The starting design is an 89-residue minibinder that rests two of its helices, helix 2 and helix 5, against a BrnT family toxin from Chloroflexota. All structures and binding outcomes here are computer predictions, not measurements.

Target sequence: MEYKIINHCRCGQVNVYRFWWDEQNIEHIANHGVEPYEAELVIAHARLIRKAGRGKYVAYGQTDSGRYLMVVYAPKDRSRLRVVTARDMTLNEKRQFRN

Starting binder sequence: MSEEEYKKMKAYLLDKENPSPLIVIKWRAKKMAGSKDEVGEQARIIVKLIKEGKSDEEIAEEIIKLFEIISKNPEKYKEEARKLFPSYQ

Predicted complex (target, then binder):
Amino acid sequence: MEYKIINHCRCGQVNVYRFWWDEQNIEHIANHGVEPYEAELVIAHARLIRKAGRGKYVAYGQTDSGRYLMVVYAPKDRSRLRVVTARDMTLNEKRQFRN
Amino acid sequence: MSEEEYKKMKAYLLDKENPSPLIVIKWRAKKMAGSKDEVGEQARIIVKLIKEGKSDEEIAEEIIKLFEIISKNPEKYKEEARKLFPSYQ
Repeated sequence: MEYKIINHCRCGQVNVYRFWWDEQNIEHIANHGVEPYEAELVIAHARLIRKAGRGKYVAYGQTDSGRYLMVVYAPKDRSRLRVVTARDMTLNEKRQFRN
Repeated sequence: MSEEEYKKMKAYLLDKENPSPLIVIKWRAKKMAGSKDEVGEQARIIVKLIKEGKSDEEIAEEIIKLFEIISKNPEKYKEEARKLFPSYQ
């Protein structure tokens, strides 16, 4: 699965990424009731991305069904992203995201 | 499905450089196996092969059958298609 994601490290560059899924990260986000395709949509269309340290990023956005998620991800390599965790936004996060 | 489309789908599922679609579909099939319709029936076949340790090639053949079921009733299975094959063209 591939998405064009604006590189948050480089002005004007668009990078094409594939998502790296394995049993571990799929099951991890499933424990929060999040499916792989939902995390992918949030990262691909994120309105807000923040650095989380240690090479990680946090994407905030909505799924196609309107669900508000935060998704932590990291580059696996030049062309692939690994989702580290994903969950519903807290109430405070939703308030800040909407504003 | 056409022979050309079959070969394209098989290559997609068995791409050693991009194994994530097959892994996600295997996981999704386990979630779908409780459904009482024809996609649930096919998902149960896929899950059985996974539990038996069958090859990725054998599992992919049954996933292609699932894709065909979904494609014959695209409005009925719109959500399944989105969840199973979001990047497949």

On binder helix 2, S20 hydrogen-bonds to the target backbone, while I23, V24 and W27 lie against a surface that includes target W21, D22, I26 and P36. Binder R28 forms a salt bridge with target E35. Helix 5 meets target Y37 through R82 and K83, and target M1 through P86 and S87. Each round makes substitutions in the best binder so far, called the current lead, and is judged against it.

## Round 1: S20R and K83E

Binder S20 touches target W21 and hydrogen-bonds to the backbone of F19 and W21, while binder K83 lies against target Y37. With arginine and glutamate in their places, predicted binding is far weaker, and the starting design is kept.

No reliable bound arrangement emerges. A long arginine probably cannot reproduce serine's close approach to the backbone, although the charge reversal at position 83 may also contribute.

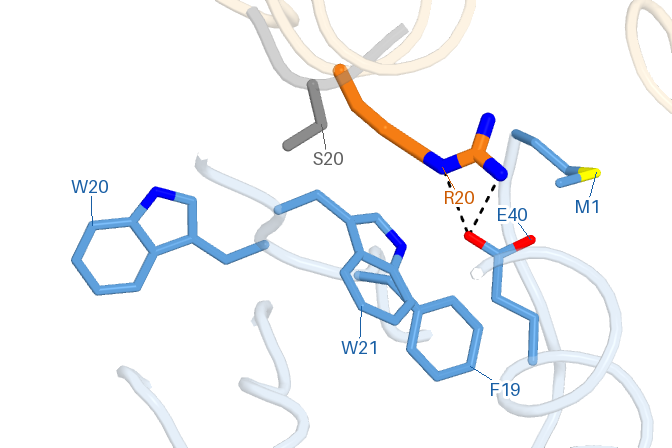
S20R beside target M1, F19, W20, W21 and E40, with the old side chain gray, the new one orange and target residues blue. The close-ups each come from a single predicted structure, whose polar contacts are dashed; a bond that most other predictions lack is treated as absent in the text.

## Round 2: R82F and K83W

Aromatic rings replace two binder residues that touch target Y37, one of which, R82, also forms a salt bridge with target D64. Predicted binding is reduced, and the pair is dropped.

Both rings contact Y37, but the salt bridge is gone. The added bulk apparently offers too little in return, though neither substitution can be blamed alone.

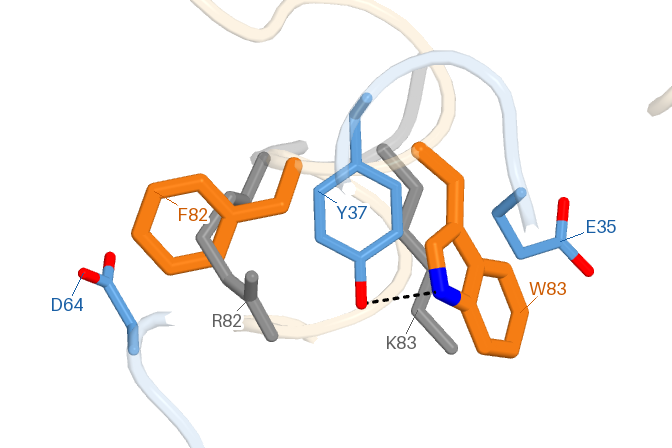
R82F and K83W with target E35, Y37 and D64.

## Round 3: R28G

Glycine removes the binder side chain that pairs with target E35. Predicted binding is essentially unchanged, so R28 stays.

G28 makes no lasting contact. Elsewhere, binder W27 loses its hydrogen bond to target E27, and binder Y12 replaces S87 against target M1. The salt bridge seems dispensable here, perhaps because water competes for the charges or because the new contact compensates.

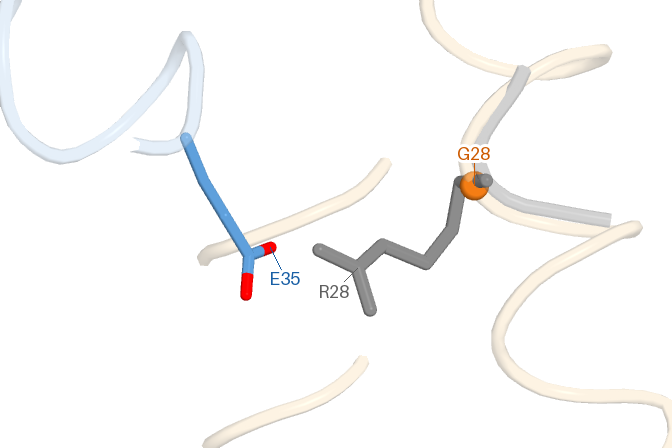
R28G with target E35.

## Round 4: V24M and R82E

Binder V24, which sits against target W21 and P36, becomes methionine, and R82, the partner of target Y37 and D64, becomes glutamate. The result is weaker predicted binding, and neither is kept.

The binder cannot be placed with confidence. Methionine may be too long for the site, or glutamate may be repelled by D64, or both.

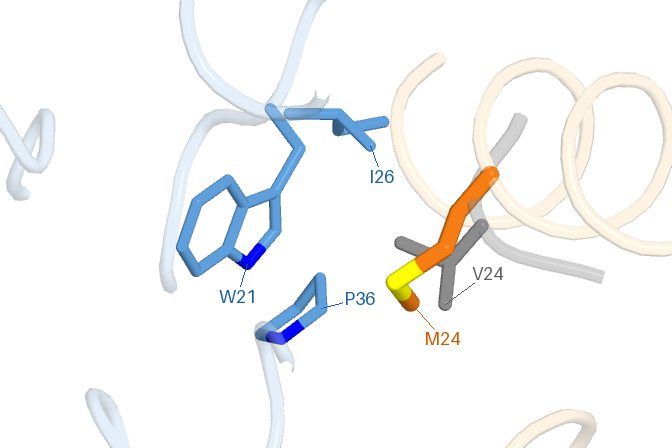
V24M with target W21, I26 and P36.

## Round 5: R82L and P86Y

On helix 5, leucine replaces R82, which contacts target Y37 and D64, and tyrosine replaces P86, which touches target M1. Predicted binding is improved, and this design becomes the current lead.

L82 keeps the Y37 contact without the salt bridge. Y86 lies against target Y37 and E40 and hydrogen-bonds to E40. Elsewhere, binder W27 trades target P36 for A30, binder K30 pairs with target E23, and binder K83 reaches target E35. Better nonpolar coverage of Y37 is a plausible cause, and removing a proline may steady the helix, but the two substitutions are not tested separately.

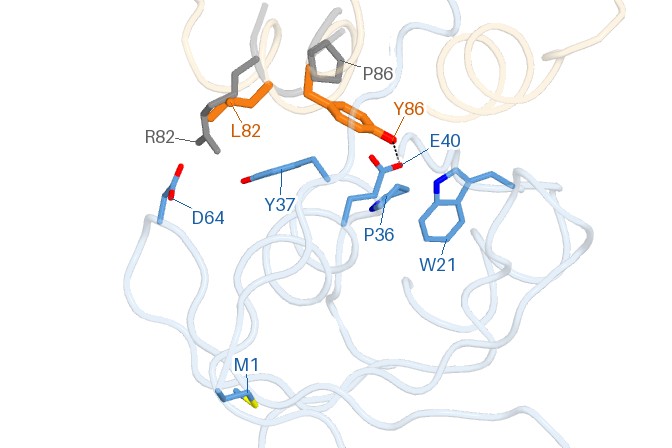
R82L and P86Y with target M1, W21, P36, Y37, E40 and D64.

## Round 6: S20N and I23S

Asparagine replaces the binder serine that bonds to the backbone of target F19 and W21, and serine replaces I23, which rests on target D22. Predicted binding is greatly reduced, and the current lead stands.

There is no dependable model of this complex. Asparagine can form hydrogen bonds but may not fit where serine does, and shrinking position 23 probably sacrifices packing.

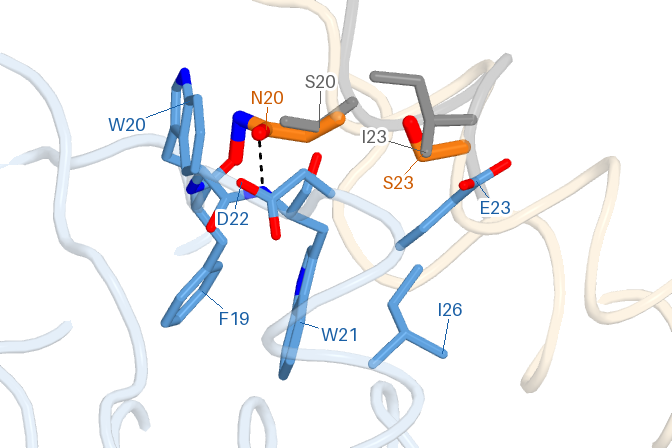
S20N and I23S with target F19, W20, W21, D22, E23 and I26.

## Round 7: Q89L

The binder's C-terminal glutamine, a loop residue with no persistent target contact, becomes leucine. Predicted binding is stronger, and L89 is carried forward.

The leucine only grazes target M1, and binder K83 loses its contact with target Y37. These small changes do not explain the gain.

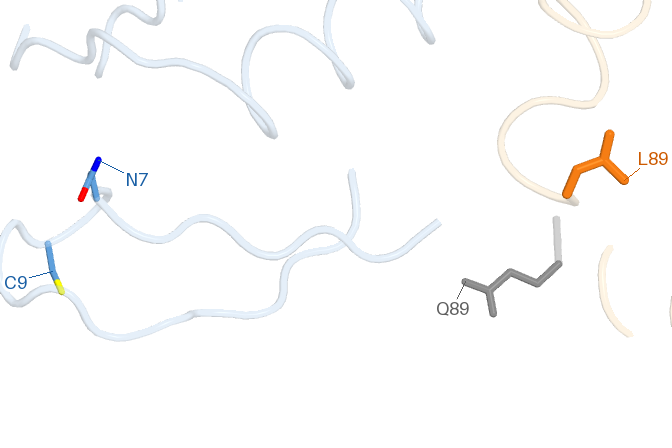
Q89L with target N7 and C9.

## Round 8: I23Q and K83R

Binder I23, against target D22, becomes glutamine, and K83, against target E35, becomes arginine. Together they make predicted binding much weaker and are discarded.

Q23 merely brushes target W21 and I26. R83 forms a salt bridge with E35 and touches Y37, and binder W27 also reaches E35, but binder K30 loses its pairing with target E23. Since position 83 gains contacts, lost packing at position 23 is the likelier cause.

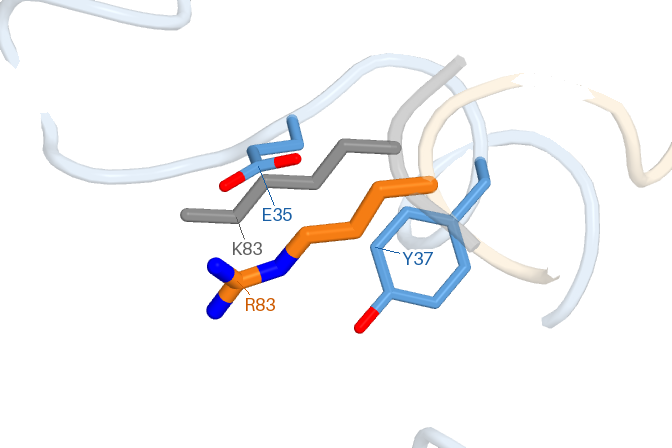
K83R with target E35 and Y37.

## Round 9: W27V

Binder W27 spans I26, E27 and A30 on a target helix and hydrogen-bonds to E27. Changing it to valine reduces predicted binding, so tryptophan stays.

V27 touches target E23 and I26 but reaches neither E27 nor A30. This single substitution suggests that the site rewards the indole ring, which supplies both a broad surface and a hydrogen-bond donor.

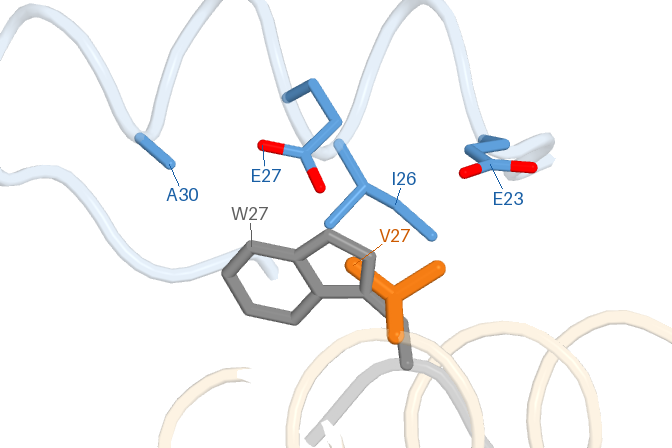
W27V with target E23, I26, E27 and A30.

## Round 10: E79K

Binder E79 has no stable contact with the target, and lysine reverses its charge. Predicted binding is about the same, and the substitution is not adopted.

K79 hydrogen-bonds to target Y37 and forms a salt bridge with D64, and binder K83 regains Y37. However, the bridge between binder K30 and target E23 disappears. Gains and losses may cancel, or these polar contacts may be worth little once the cost of shedding water is paid.

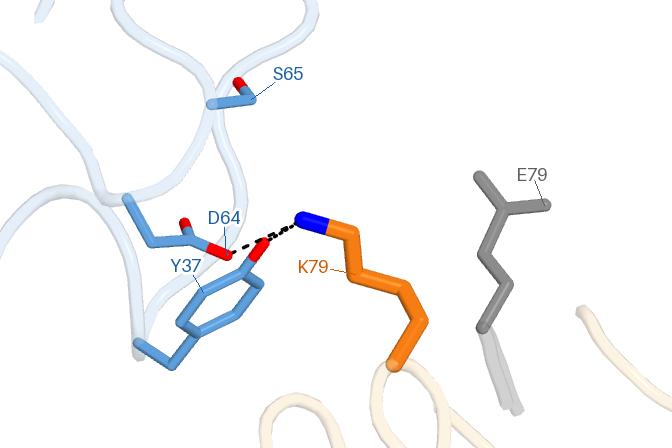
E79K with target Y37, D64 and S65.

## Round 11: R28L and K83Q

Two positive binder residues meet target E35, R28 through a salt bridge and K83 through packing. When leucine and glutamine replace them, predicted binding is weaker, and the current lead is retained.

L28 hardly reaches E35, while Q83 hydrogen-bonds to it and also touches target Y37. Losing R28 alone is tolerated in round 3, so the cost may come from removing both positive charges near E35, although the surrounding design also differs.

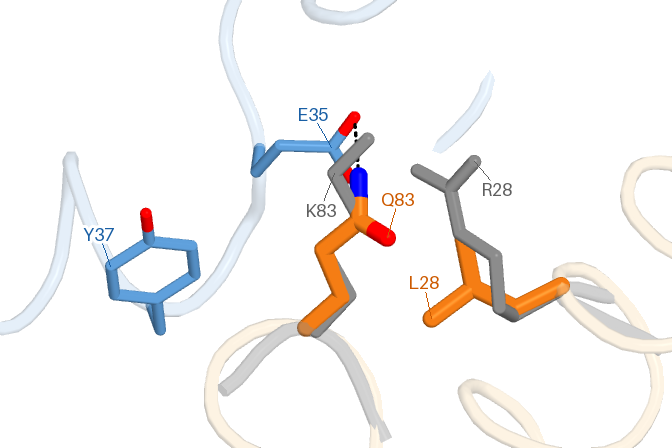
R28L and K83Q with target E35 and Y37.

## Round 12: E17D

Binder E17, a loop residue that skims target R18 and R80, is shortened to aspartate. This leaves predicted binding effectively unchanged, and E17 remains.

D17 makes the same faint contacts. With the charge preserved at the edge of the interface, one methylene group seems to matter little.

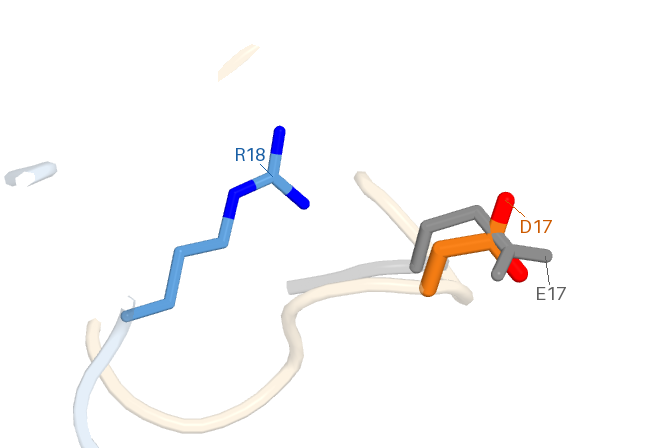
E17D with target R18.

## Round 13: N18D

The next binder loop residue, N18, lies against target R18 and becomes aspartate. Predicted binding holds about level, so the current lead keeps N18.

D18 only lightly touches target R18 and F19. Binder E17 gains a backbone hydrogen bond with target R80, and binder K83 touches target Y37. The new negative charge forms no salt bridge with R18, which may be why it brings no benefit.

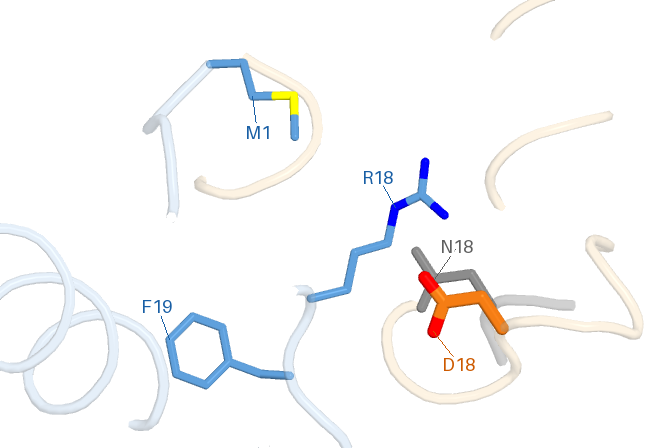
N18D with target M1, R18 and F19.

## Round 14: K83M

Methionine, similar in length to lysine but uncharged, replaces binder K83 against target E35. There is no appreciable change in predicted binding, and lysine is retained.

M83 rests against E35 as lysine does. Charge at this position therefore appears optional, at least while binder R28 is there to pair with E35.

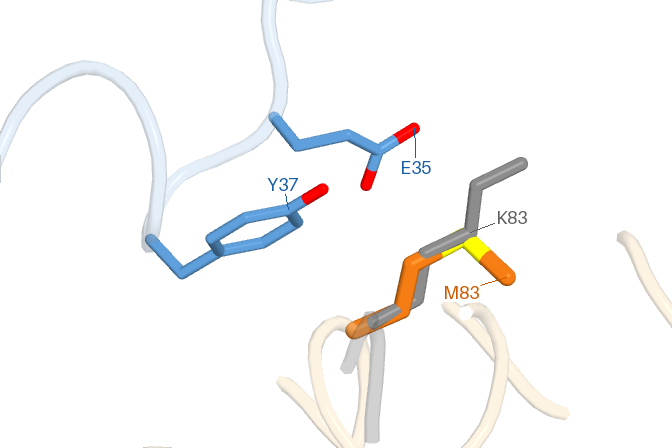
K83M with target E35 and Y37.

## Round 15: V24I

In the current lead, V24 sits among target W21, I26 and P36. With isoleucine there, predicted binding is improved, and the variant takes over as the current lead.

I24 touches the same residues. Isoleucine keeps valine's branched shape and adds one carbon, so it probably fills this hydrophobic patch more snugly. A fit can improve without acquiring any new partner.

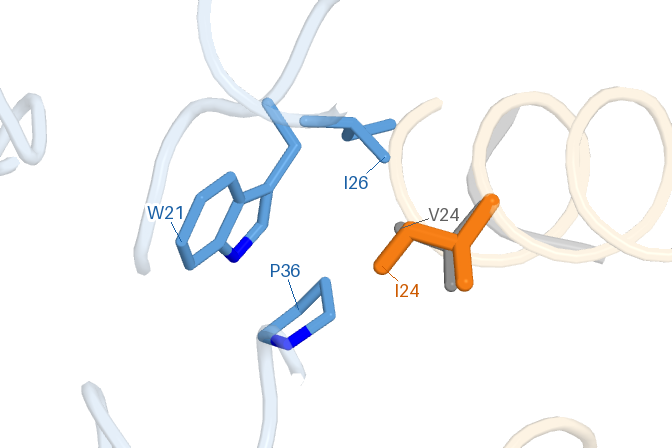
V24I with target W21, I26 and P36.

## Round 16: I23K and K83E

Lysine replaces binder I23, which rests on target D22, and glutamate replaces K83 beside target E35. Predicted binding is reduced, and both are set aside.

K23 makes only glancing contact with target W20, W21, D22 and I26, with no salt bridge to D22. E83 still touches E35, bringing two negative charges together. Looser packing and repulsion could each contribute.

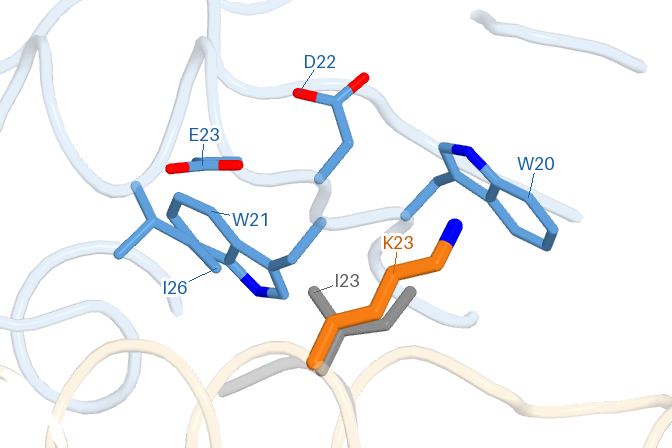
I23K with target W20, W21, D22, E23 and I26.

## Round 17: S87V

Binder S87, which touches target M1 from helix 5, becomes valine. Weaker predicted binding follows, so serine stays.

V87 also touches M1, and the contacts do not account for the loss. One possibility is that valine's branching close to the backbone suits this part of the helix poorly.

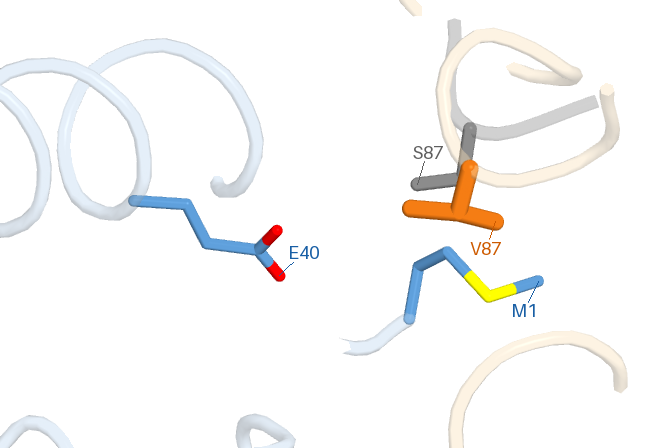
S87V with target M1 and E40.

## Round 18: S20D and K83Y

Aspartate replaces binder S20, the partner of the target backbone at F19 and W21, and tyrosine replaces K83 next to target E35. Predicted binding is far weaker, and neither substitution is carried forward.

No trustworthy bound position is found. A charged aspartate side chain cannot donate a hydrogen bond as serine's hydroxyl can, which may undo the backbone attachment. An effect of the bulky tyrosine cannot be excluded.

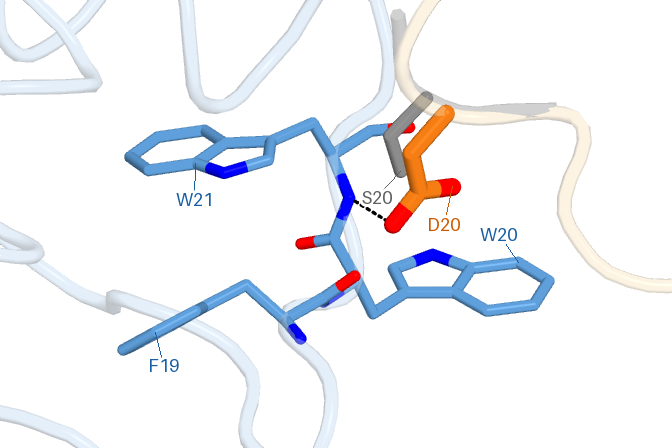
S20D with target F19, W20 and W21.

## What the target wants from a binder

The best design overall is the one from round 15. It carries V24I, R82L, P86Y and Q89L, its interface is modelled with confidence, and its predicted binding is far stronger than that of the starting design.

Final binder sequence: MSEEEYKKMKAYLLDKENPSPLIIIKWRAKKMAGSKDEVGEQARIIVKLIKEGKSDEEIAEEIIKLFEIISKNPEKYKEEALKLFYSYL

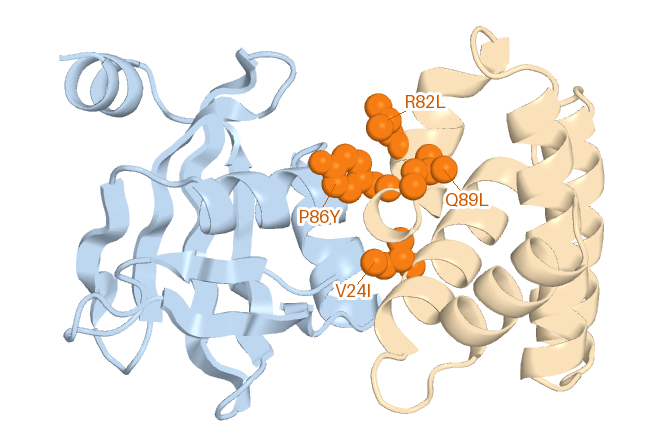
The whole final complex, with the target pale blue, the binder pale orange and the side chains that differ from the start as orange spheres.

On binder helix 2, the predictions favor a small hydroxyl side chain at position 20, bonded to the backbone of target F19 and W21. They also favor isoleucine at 23 against target D22, isoleucine at 24 in the patch formed by W21, I26 and P36, and tryptophan at 27 across I26, E27 and A30. Positions 24 and 27 are supported by single substitutions, whereas the evidence for 20 and 23 is consistent but comes only from pairs.

On helix 5, they favor leucine at 82 together with tyrosine at 86. Both cover target Y37, and in the final model the tyrosine's other partners are target M1 and L41. Serine is preferred to valine at 87, and leucine to glutamine at 89, for reasons the contacts leave open.

Around this core, binder R28, K30 and K31 pair with target E35, E23 and E27, respectively. Positive charge suits this acidic surface, although an added salt bridge does not reliably improve predicted binding. The predictions argue against larger residues at binder position 20, polar ones at 23 and a small one at 27. More tentatively, they disfavor acidic residues at 82 or 83 and the loss of both positive charges beside target E35.